Researcher: The target is a peptidase A2 domain-containing protein from a Candidatus Bathyarchaeota archaeon.

Target sequence: MKLPCYLDPSFVPPAPSIYAQIESGVLQGRGTAAFLVDTGASVTTIMDRDRDRLGIEWNRLDKTKRPLSGIGGTVDTRIIRDGILLFKTDTGGTVRERLQVHVAKHETARMDRHGRELVLQLPSLLGRDIIERYRLIYDKSKNTVYLER

Starting minibinder: DEEIIEELFKLVIKYGKSEGEEREKIKKEILKILRKLKKESEERFLKIAYRLFRKMLDDKEARDNLWELLDFIEEVKS

Predicted structure:
Amino acid sequence: MKLPCYLDPSFVPPAPSIYAQIESGVLQGRGTAAFLVDTGASVTTIMDRDRDRLGIEWNRLDKTKRPLSGIGGTVDTRIIRDGILLFKTDTGGTVRERLQVHVAKHETARMDRHGRELVLQLPSLLGRDIIERYRLIYDKSKNTVYLER
Amino acid sequence: DEEIIEELFKLVIKYGKSEGEEREKIKKEILKILRKLKKESEERFLKIAYRLFRKMLDDKEARDNLWELLDFIEEVKS
């Protein structure tokens, strides 16, 4: 059973991405987002633009014990404790993965317009918390990327 | 490529508002365009598909049909 991924040409070079629907009690119904498949990310994270698109209310999210921090800018994170990601399979069905979904909020009040635009371009990340449940196949020579198990 | 992306985008929005026979007609039209693109160039087909996905993510009205477009893309690929 394979979860198809795609080489997204909006990145240079093109980067592996996967679409998923998200379910949780903090959402009104299902939302769809694109995730960069990122083995460098420990946890799956919805970034600022996708948080806005999905209508995720920051104040309804659980606080984390260890907020993420970065040099030159701060990012706060909270969690969707009851998150479910839904992926399409190569056979037309769906797979459901339960996880704590992290949600990022970058501090933008001190940024200029360029900095705020860069934050809004950050992709949501599919991290090792999902990737390690599968075998990742990434064969650039065949333009092929997917998760399988 | 921009003209084809705009045509497909309008069809996907129309598909989301349609029911019954009209919905099936629009689906067939979308699949016809996608199959023609793939037959001409698989690289161009994939590039157009991903630009369309990104355009749909940014539009409230189109975004709800993204899941169905994924089904169309997989059908054409097989």
């Amino acid at each position: 059973m394979k979860l198809p991924c795609y080489l997204d040409p909006s990145f240079v070079p093109p980067a592996p991405s996967i679409y998923a629907q998200i379910e949780s009690g903090v959402l009104q119904g299902r939302g769809t987002a694109a995730f960069l498949v990122d083995t460098g990310a420990s946890v799956t994270t919805i970034m600022d633009r996708d948080r806005d698109r999905l209508g995720i209310e920051w104040n309804r999210l659980d606080k984390t014990k260890r907020p993420l921090s970065g040099i030159g800018g701060t990012v706060d994170t909270r969690i969707i404790r009851d998150g479910i990601l839904l992926f399409k399979t190569d056979t037309g069905g769906t797979v459901r993965e339960r996880l704590q979904v992290h949600v990022a909020k970058h501090e933008t009040a001190r940024m200029d317009r360029h900095g705020r635009e860069l934050v809004l371009q950050l992709p949501s990340l599919l991290g090792r918390d999902i990737i390690e449940r599968y075998r990742l196949i990434y064969d650039k020579s065949k333009n092929t990327v997917y998760l399988e198990r | 490529d921009e003209e084809i992306i705009e045509e497909l985008f309008k069809l996907v929005i129309k598909y989301g508002k349609s029911e019954g026979e009209e919905r099936e007609k629009i689906k067939k039209e979308i699949l016809k365009i996608l199959r023609k693109l793939k037959k001409e160039s698989e690289e161009r087909f994939l590039k157009i598909a991903y630009r369309l996905f990104r355009k749909m993510l940014d539009d409230k009205e189109a975004r709800d049909n993204l899941w169905e477009l994924l089904d169309f893309i997989e059908e054409v690929k097989s």

Modeller: All structures here are computed, and their effects on binding are estimates that no experiment has tested.

Researcher: The binder's L66 packs on target Y19 and T32, while its E74 rests on target P4 and hydrogen-bonds to Y6. Is this binder improved by L66→E/E74→Q?

Modeller: It appears not; predicted binding barely changes, so the starting design stays. E66 hydrogen-bonds to target T32 but leaves Y19, and Q74 only grazes P4, K88 and T89. The new bond may offset the lost contacts.

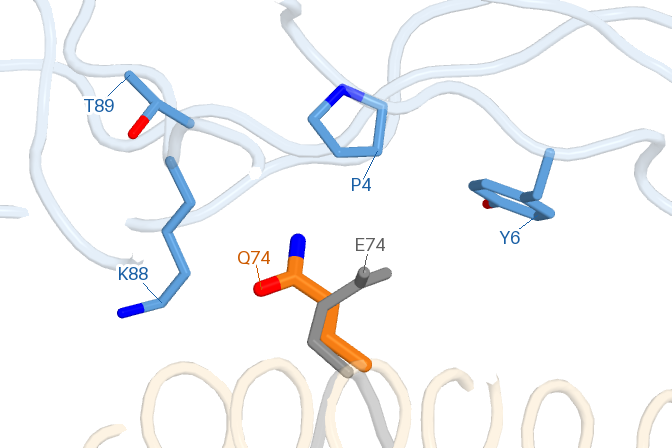
E74→Q near target P4, Y6, K88 and T89, with the old side chain gray, the new one orange and target residues blue. Here and below, any dashes link polar atoms that lie close in one sampled model; some don't hold up in repeat predictions, and the text doesn't count them.

Researcher: Binder R54 forms a salt bridge with target D8 and a hydrogen bond with S10. Does R54→N/E74→Y, which also replaces that glutamate, lose affinity?

Modeller: No, predicted affinity is preserved, though without a gain to carry forward. N54 just brushes target Y19, and Y74 packs on P4 and K88. The original polar contacts seem dispensable, unless the tyrosine compensates.

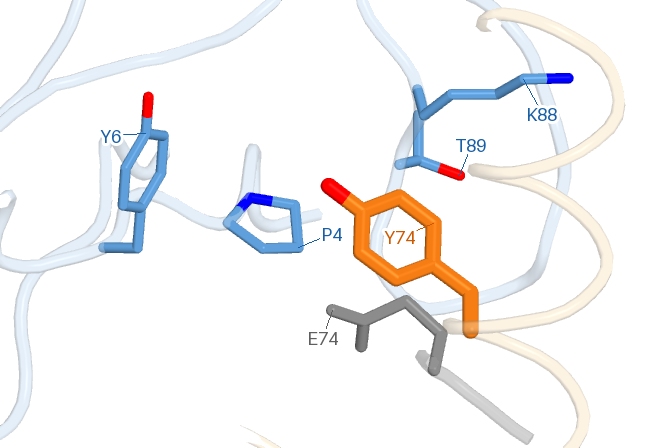
E74→Y beside target P4, Y6, K88 and T89.

Researcher: Binder Y50 lies against target Y6 and P9, whereas K77 has no steady contact. Is Y50→G/K77→E predicted to improve on the best design so far?

Modeller: No, it is a large step backward, with no reliable bound arrangement. Glycine removes the ring and tends to destabilize helices, making it the likelier cause, but the charge reversal at 77 could contribute.

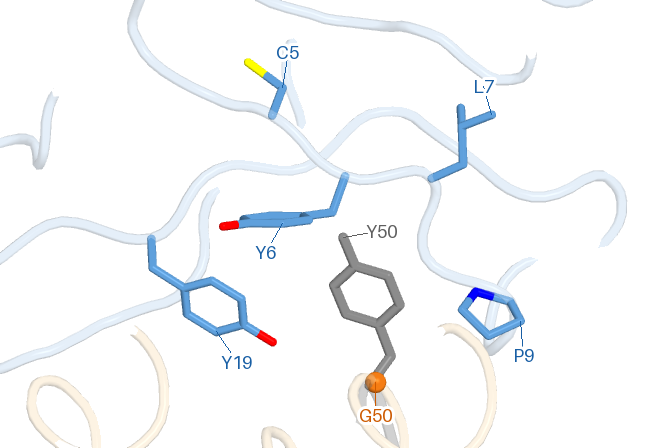
Y50→G overlaid on the earlier design's pose, with target C5, Y6, L7, P9 and Y19.

Researcher: Does R54→Q alone, replacing the arginine that engages target D8 and S10, improve recognition?

Modeller: No; predicted recognition is unaffected, and the starting design remains. Q54 hardly reaches target Y19, while binder Y50 picks up a hydrogen bond to S10. The salt bridge apparently adds little, as is common where water competes for the charges.

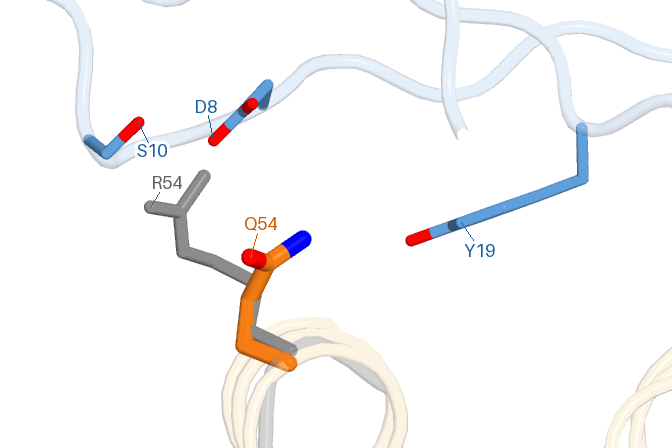
R54→Q with target D8, S10 and Y19.

Researcher: Binder W67 sits against target A20, Q21, L86, F87 and K88, and E74 still touches P4 and Y6. Does W67→F/E74→M help?

Modeller: It appears so, by a large predicted margin, and this becomes the best design so far. F67 keeps all those neighbours and adds target T94, while M74 packs on K88. Binder R63 gains a backbone hydrogen bond with T32, and R54 loses its bridge to D8. The smaller ring may seat better, and methionine suits the greasy stem of a lysine, but neither mutation can be credited separately.

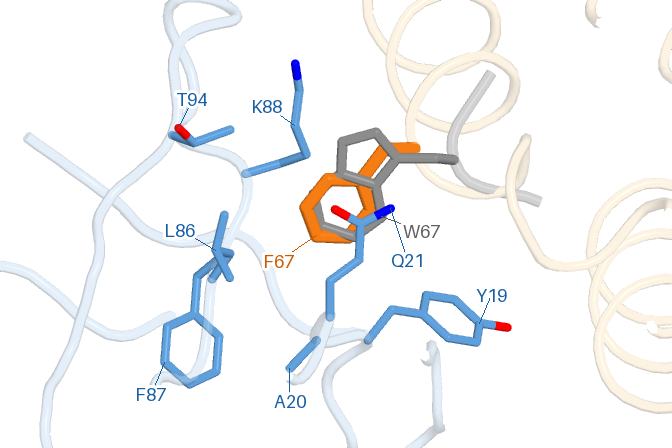
W67→F among target Y19, A20, Q21, L86, F87, K88 and T94.

Researcher: Besides that bond, binder R63 packs on target T32 and R53 and hydrogen-bonds to the R53 backbone. Does R63→N lose affinity?

Modeller: No, it gains predicted affinity and is carried forward. N63 packs on target T32 and hydrogen-bonds to its backbone, leaving R53 alone. A short amide probably fits this backbone well, and it takes a positive charge away from a target arginine.

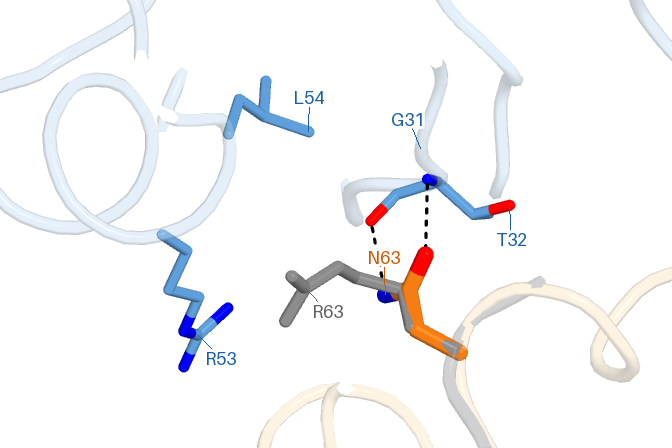
R63→N with target G31, T32, R53 and L54.

Researcher: Binder Y50 now packs on target Y6, D8 and P9 and hydrogen-bonds to D8. Binder R54 sits near the like-charged target R53, and I73 has no lasting contact. Is Y50→F/R54→Q/I73→V an improvement?

Modeller: No, it is predicted to be roughly equal and is set aside. F50 keeps the packing without the hydrogen bond, Q54 skims target Y6 and Y19, and V73 stays clear. Relief from repulsion might balance the missing hydroxyl.

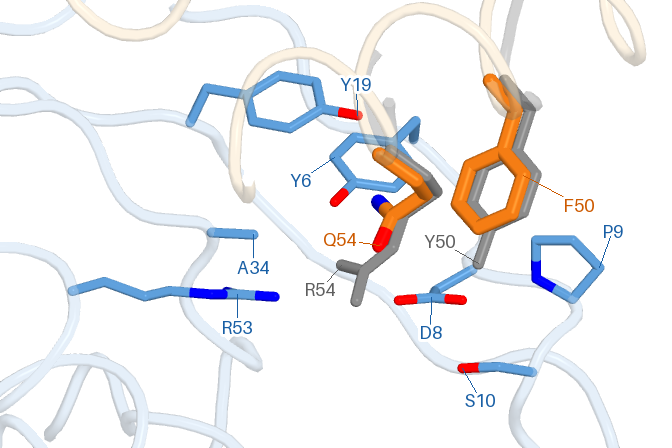
Y50→F and R54→Q with target Y6, D8, P9, S10, Y19, A34 and R53.

Researcher: Binder F53 packs on target Y19. Does F53→E improve recognition?

Modeller: No; modelled recognition is unaffected, so F53 stays for now. E53 still lies against target Y19 and adds a hydrogen bond, while binder R54 regains its bridge to D8. Tyrosine offers both a ring and a hydroxyl, so either kind of partner seems to serve.

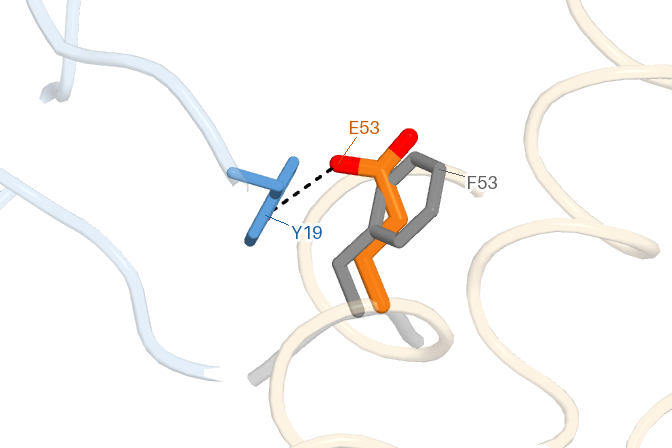
F53→E beside target Y19.

Researcher: Binder D71 forms a salt bridge with target K88. Is the binder improved by D71→A?

Modeller: It appears not; predicted binding worsens. A71 makes no steady contact, binder M74 shifts from target K88 to P4, and F67 loses A20. The aspartate may hold the lysine where neighbouring side chains can pack on it.

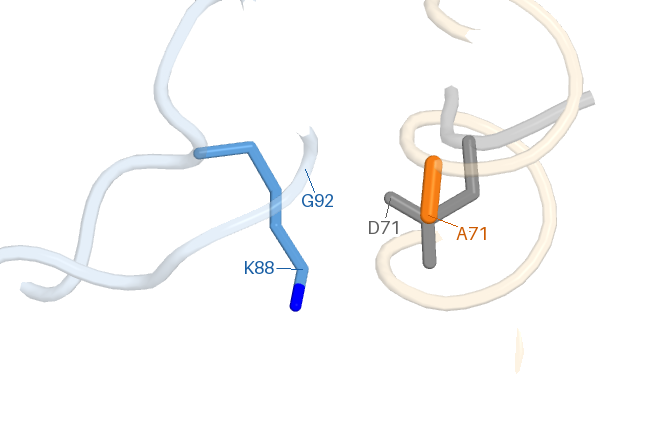
D71→A near target K88 and G92.

Researcher: Does Y50→F/F53→E lose affinity? It replaces the binder rings that touch target Y6, D8 and P9, and Y19, respectively.

Modeller: No, computed affinity is preserved, and the best design so far stands. F50 keeps target Y6 and P9 but lets go of D8, and E53 hydrogen-bonds to Y19. Binder R54 bridges to D8 again, perhaps covering for the hydroxyl.

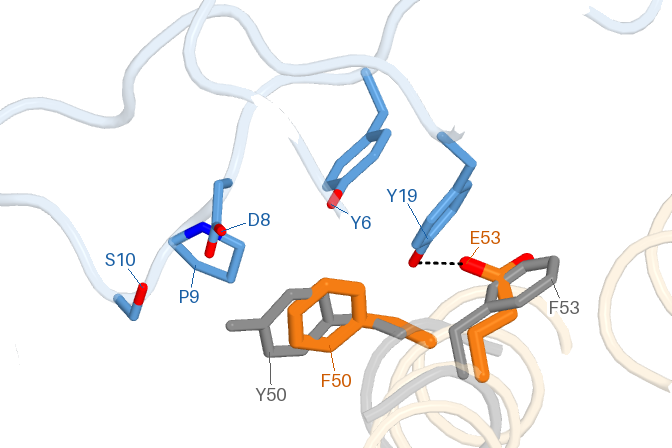
Y50→F and F53→E with target Y6, D8, P9, S10 and Y19.

Researcher: Binder L70 packs on target Y19 and K88, and Y50 still meets Y6, D8 and P9. Is Y50→M/L70→H an improvement?

Modeller: No, it is a big predicted step backward, and no trustworthy complex emerges. Flexible methionine may be a poor substitute for a flat ring, and histidine brings polarity to a hydrophobic contact. Either or both could be responsible.

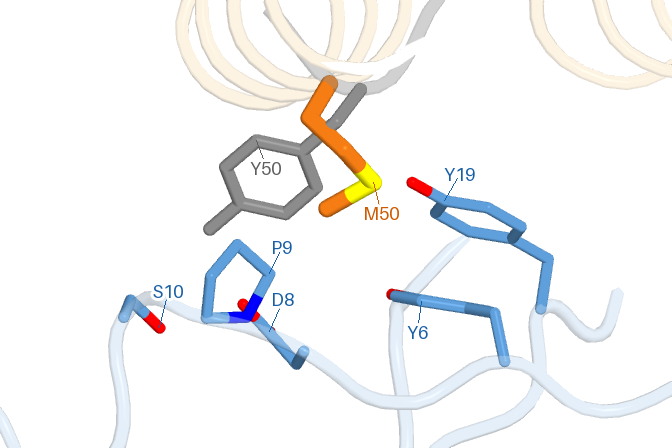
Y50→M with target Y6, D8, P9, S10 and Y19.

Researcher: Binder D58 forms salt bridges with target R49 and R53, F53 rests on target Y19, and R54 lies near the target's R53. Does F53→E/R54→Q/D58→N improve recognition?

Modeller: Yes, predicted recognition improves, and all three mutations are kept. E53 and Q54 both hydrogen-bond to target Y19, while N58 only grazes the arginines. Binder L57 gains a backbone hydrogen bond with target R53, and F67 reaches Y19. F53→E and R54→Q are each neutral alone in earlier designs, so the benefit may come from their cooperation around Y19, though D58→N could share in it.

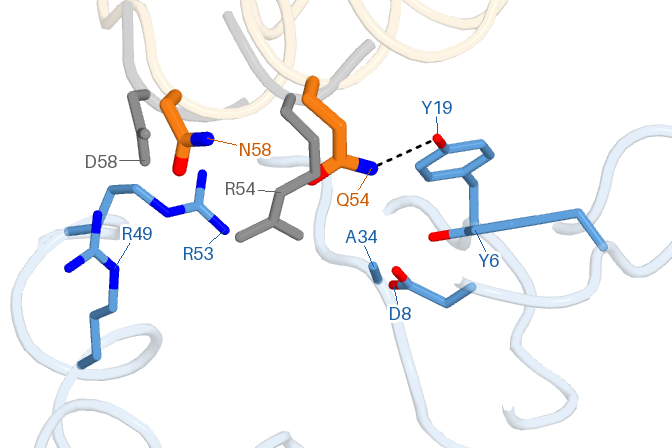
R54→Q and D58→N with target Y6, D8, Y19, A34, R49 and R53.

Researcher: In this design, binder Y50 retains its packing on target Y6, D8 and P9 and its bond to D8. Does Y50→I help?

Modeller: It appears not; predicted binding worsens. I50 touches only target P9, and a new hydrogen bond from binder Q54 to Y6 does not make up the difference. Isoleucine is probably too short to span this patch.

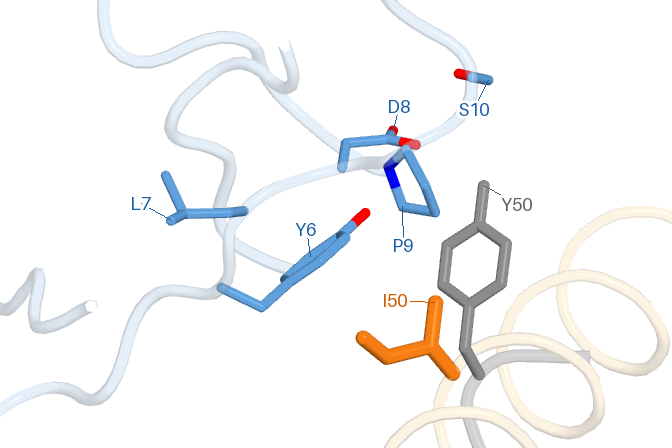
Y50→I with target Y6, L7, D8, P9 and S10.

Researcher: Binder D71 both packs on target K88 and pairs with its charge. Does D71→F lose affinity?

Modeller: Yes, a great deal of predicted affinity is lost. F71 packs on target K88 and G92 but cannot form the salt bridge, and binder F67 loses T94. Together with the alanine result, this suggests that the charge matters and that bulk may also disturb the neighbouring ring.

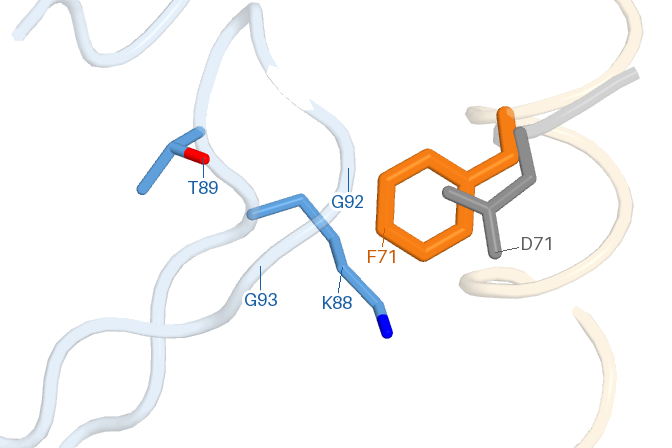
D71→F with target K88, T89, G92 and G93.

Researcher: Binder L66 covers target Y19 and T32, and F67 touches Y19, A20, Q21, L86, F87, K88 and T94. Is L66→D/F67→I an improvement?

Modeller: No, it is predicted to be far worse, with no dependable binding pose. Isoleucine may not fill the ring's space, and aspartate puts a charge into a packed site while favoring helices poorly. Glutamate is tolerated at 66 in an earlier variant, which points toward position 67 without settling it.

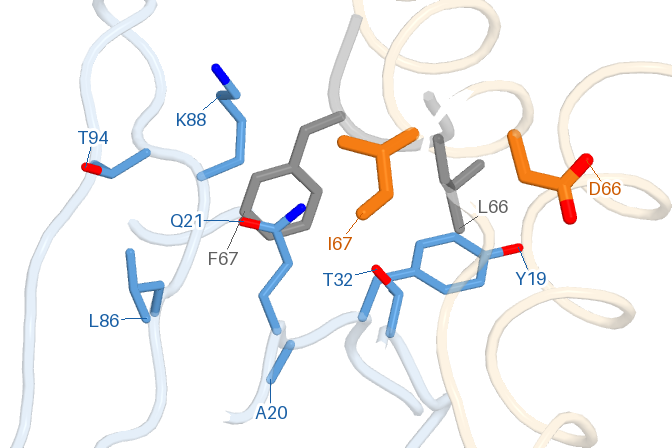
F67→I and L66→D overlaid on the earlier design's pose, with target Y19, A20, Q21, T32, L86, K88 and T94.

Researcher: Binder N58 makes only glancing contact with target R49 and R53. Does N58→E improve recognition?

Modeller: No; predicted recognition is unaffected, so N58 stays. E58 forms salt bridges with both arginines, but the cost of shedding water and ordering long side chains may cancel their benefit.

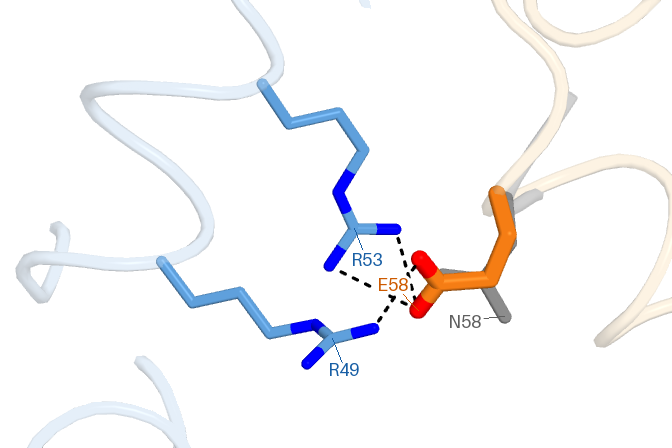
N58→E facing target R49 and R53.

Researcher: Is the binder improved by Y50→F alone, at the tyrosine that packs on target Y6, D8 and P9 and bonds to D8?

Modeller: It appears not; predicted binding worsens. F50 keeps target Y6 and P9 but loses D8, suggesting that the hydroxyl counts here. The earlier, neutral variants with F50 carry other mutations that may mask its absence.

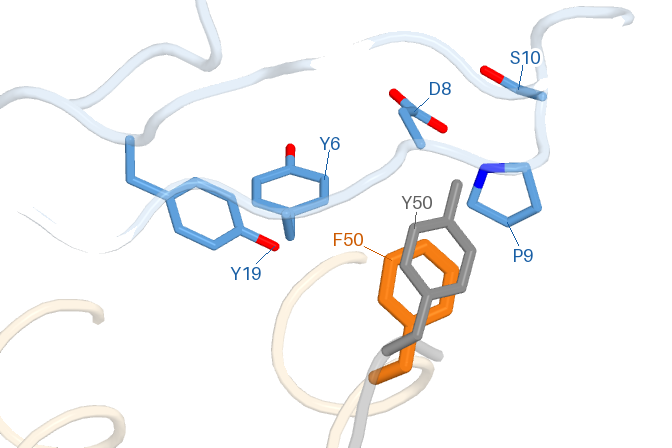
Y50→F with target Y6, D8, P9, S10 and Y19.

Researcher: Which design is best overall?

Modeller: The one carrying F53→E/R54→Q/D58→N/R63→N/W67→F/E74→M. It is predicted to bind far better than the start, with a confidently modelled interface.

Final sequence: DEEIIEELFKLVIKYGKSEGEEREKIKKEILKILRKLKKESEERFLKIAYRLEQKMLNDKEANDNLFELLDFIMEVKS

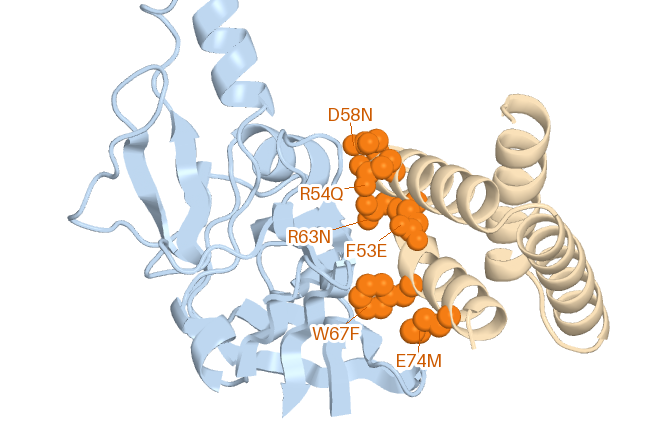
The final complex, with the target pale blue, the binder pale orange and side chains that differ from the start as orange spheres.

Researcher: What does this target want from a binder?

Modeller: The predictions favor three anchors on the binder's third and fourth helices. Tyrosine at 50 covers target Y6 and P9 and hydrogen-bonds to D8. Phenylalanine at 67 fills the patch from target Y19 to Q21, L86 to K88, and T94. Aspartate at 71 pairs with target K88, with methionine at 74 packing alongside, although M74's benefit is seen only together with F67.

Around target Y19, they favor hydrogen-bonding side chains at binder 53 and 54, with leucines at 57, 66 and 70 supplying packing. At 63, a short amide against the target T32 backbone beats arginine.

They disfavor losing the ring or hydroxyl at 50 and replacing the acid at 71 with a hydrophobe. L70→H and L66→D/F67→I also warrant caution, though each of those mutations appears only in combination. Salt bridges are not equally useful: the one to target K88 seems to matter, while those to D8, R49 and R53 bring little predicted benefit.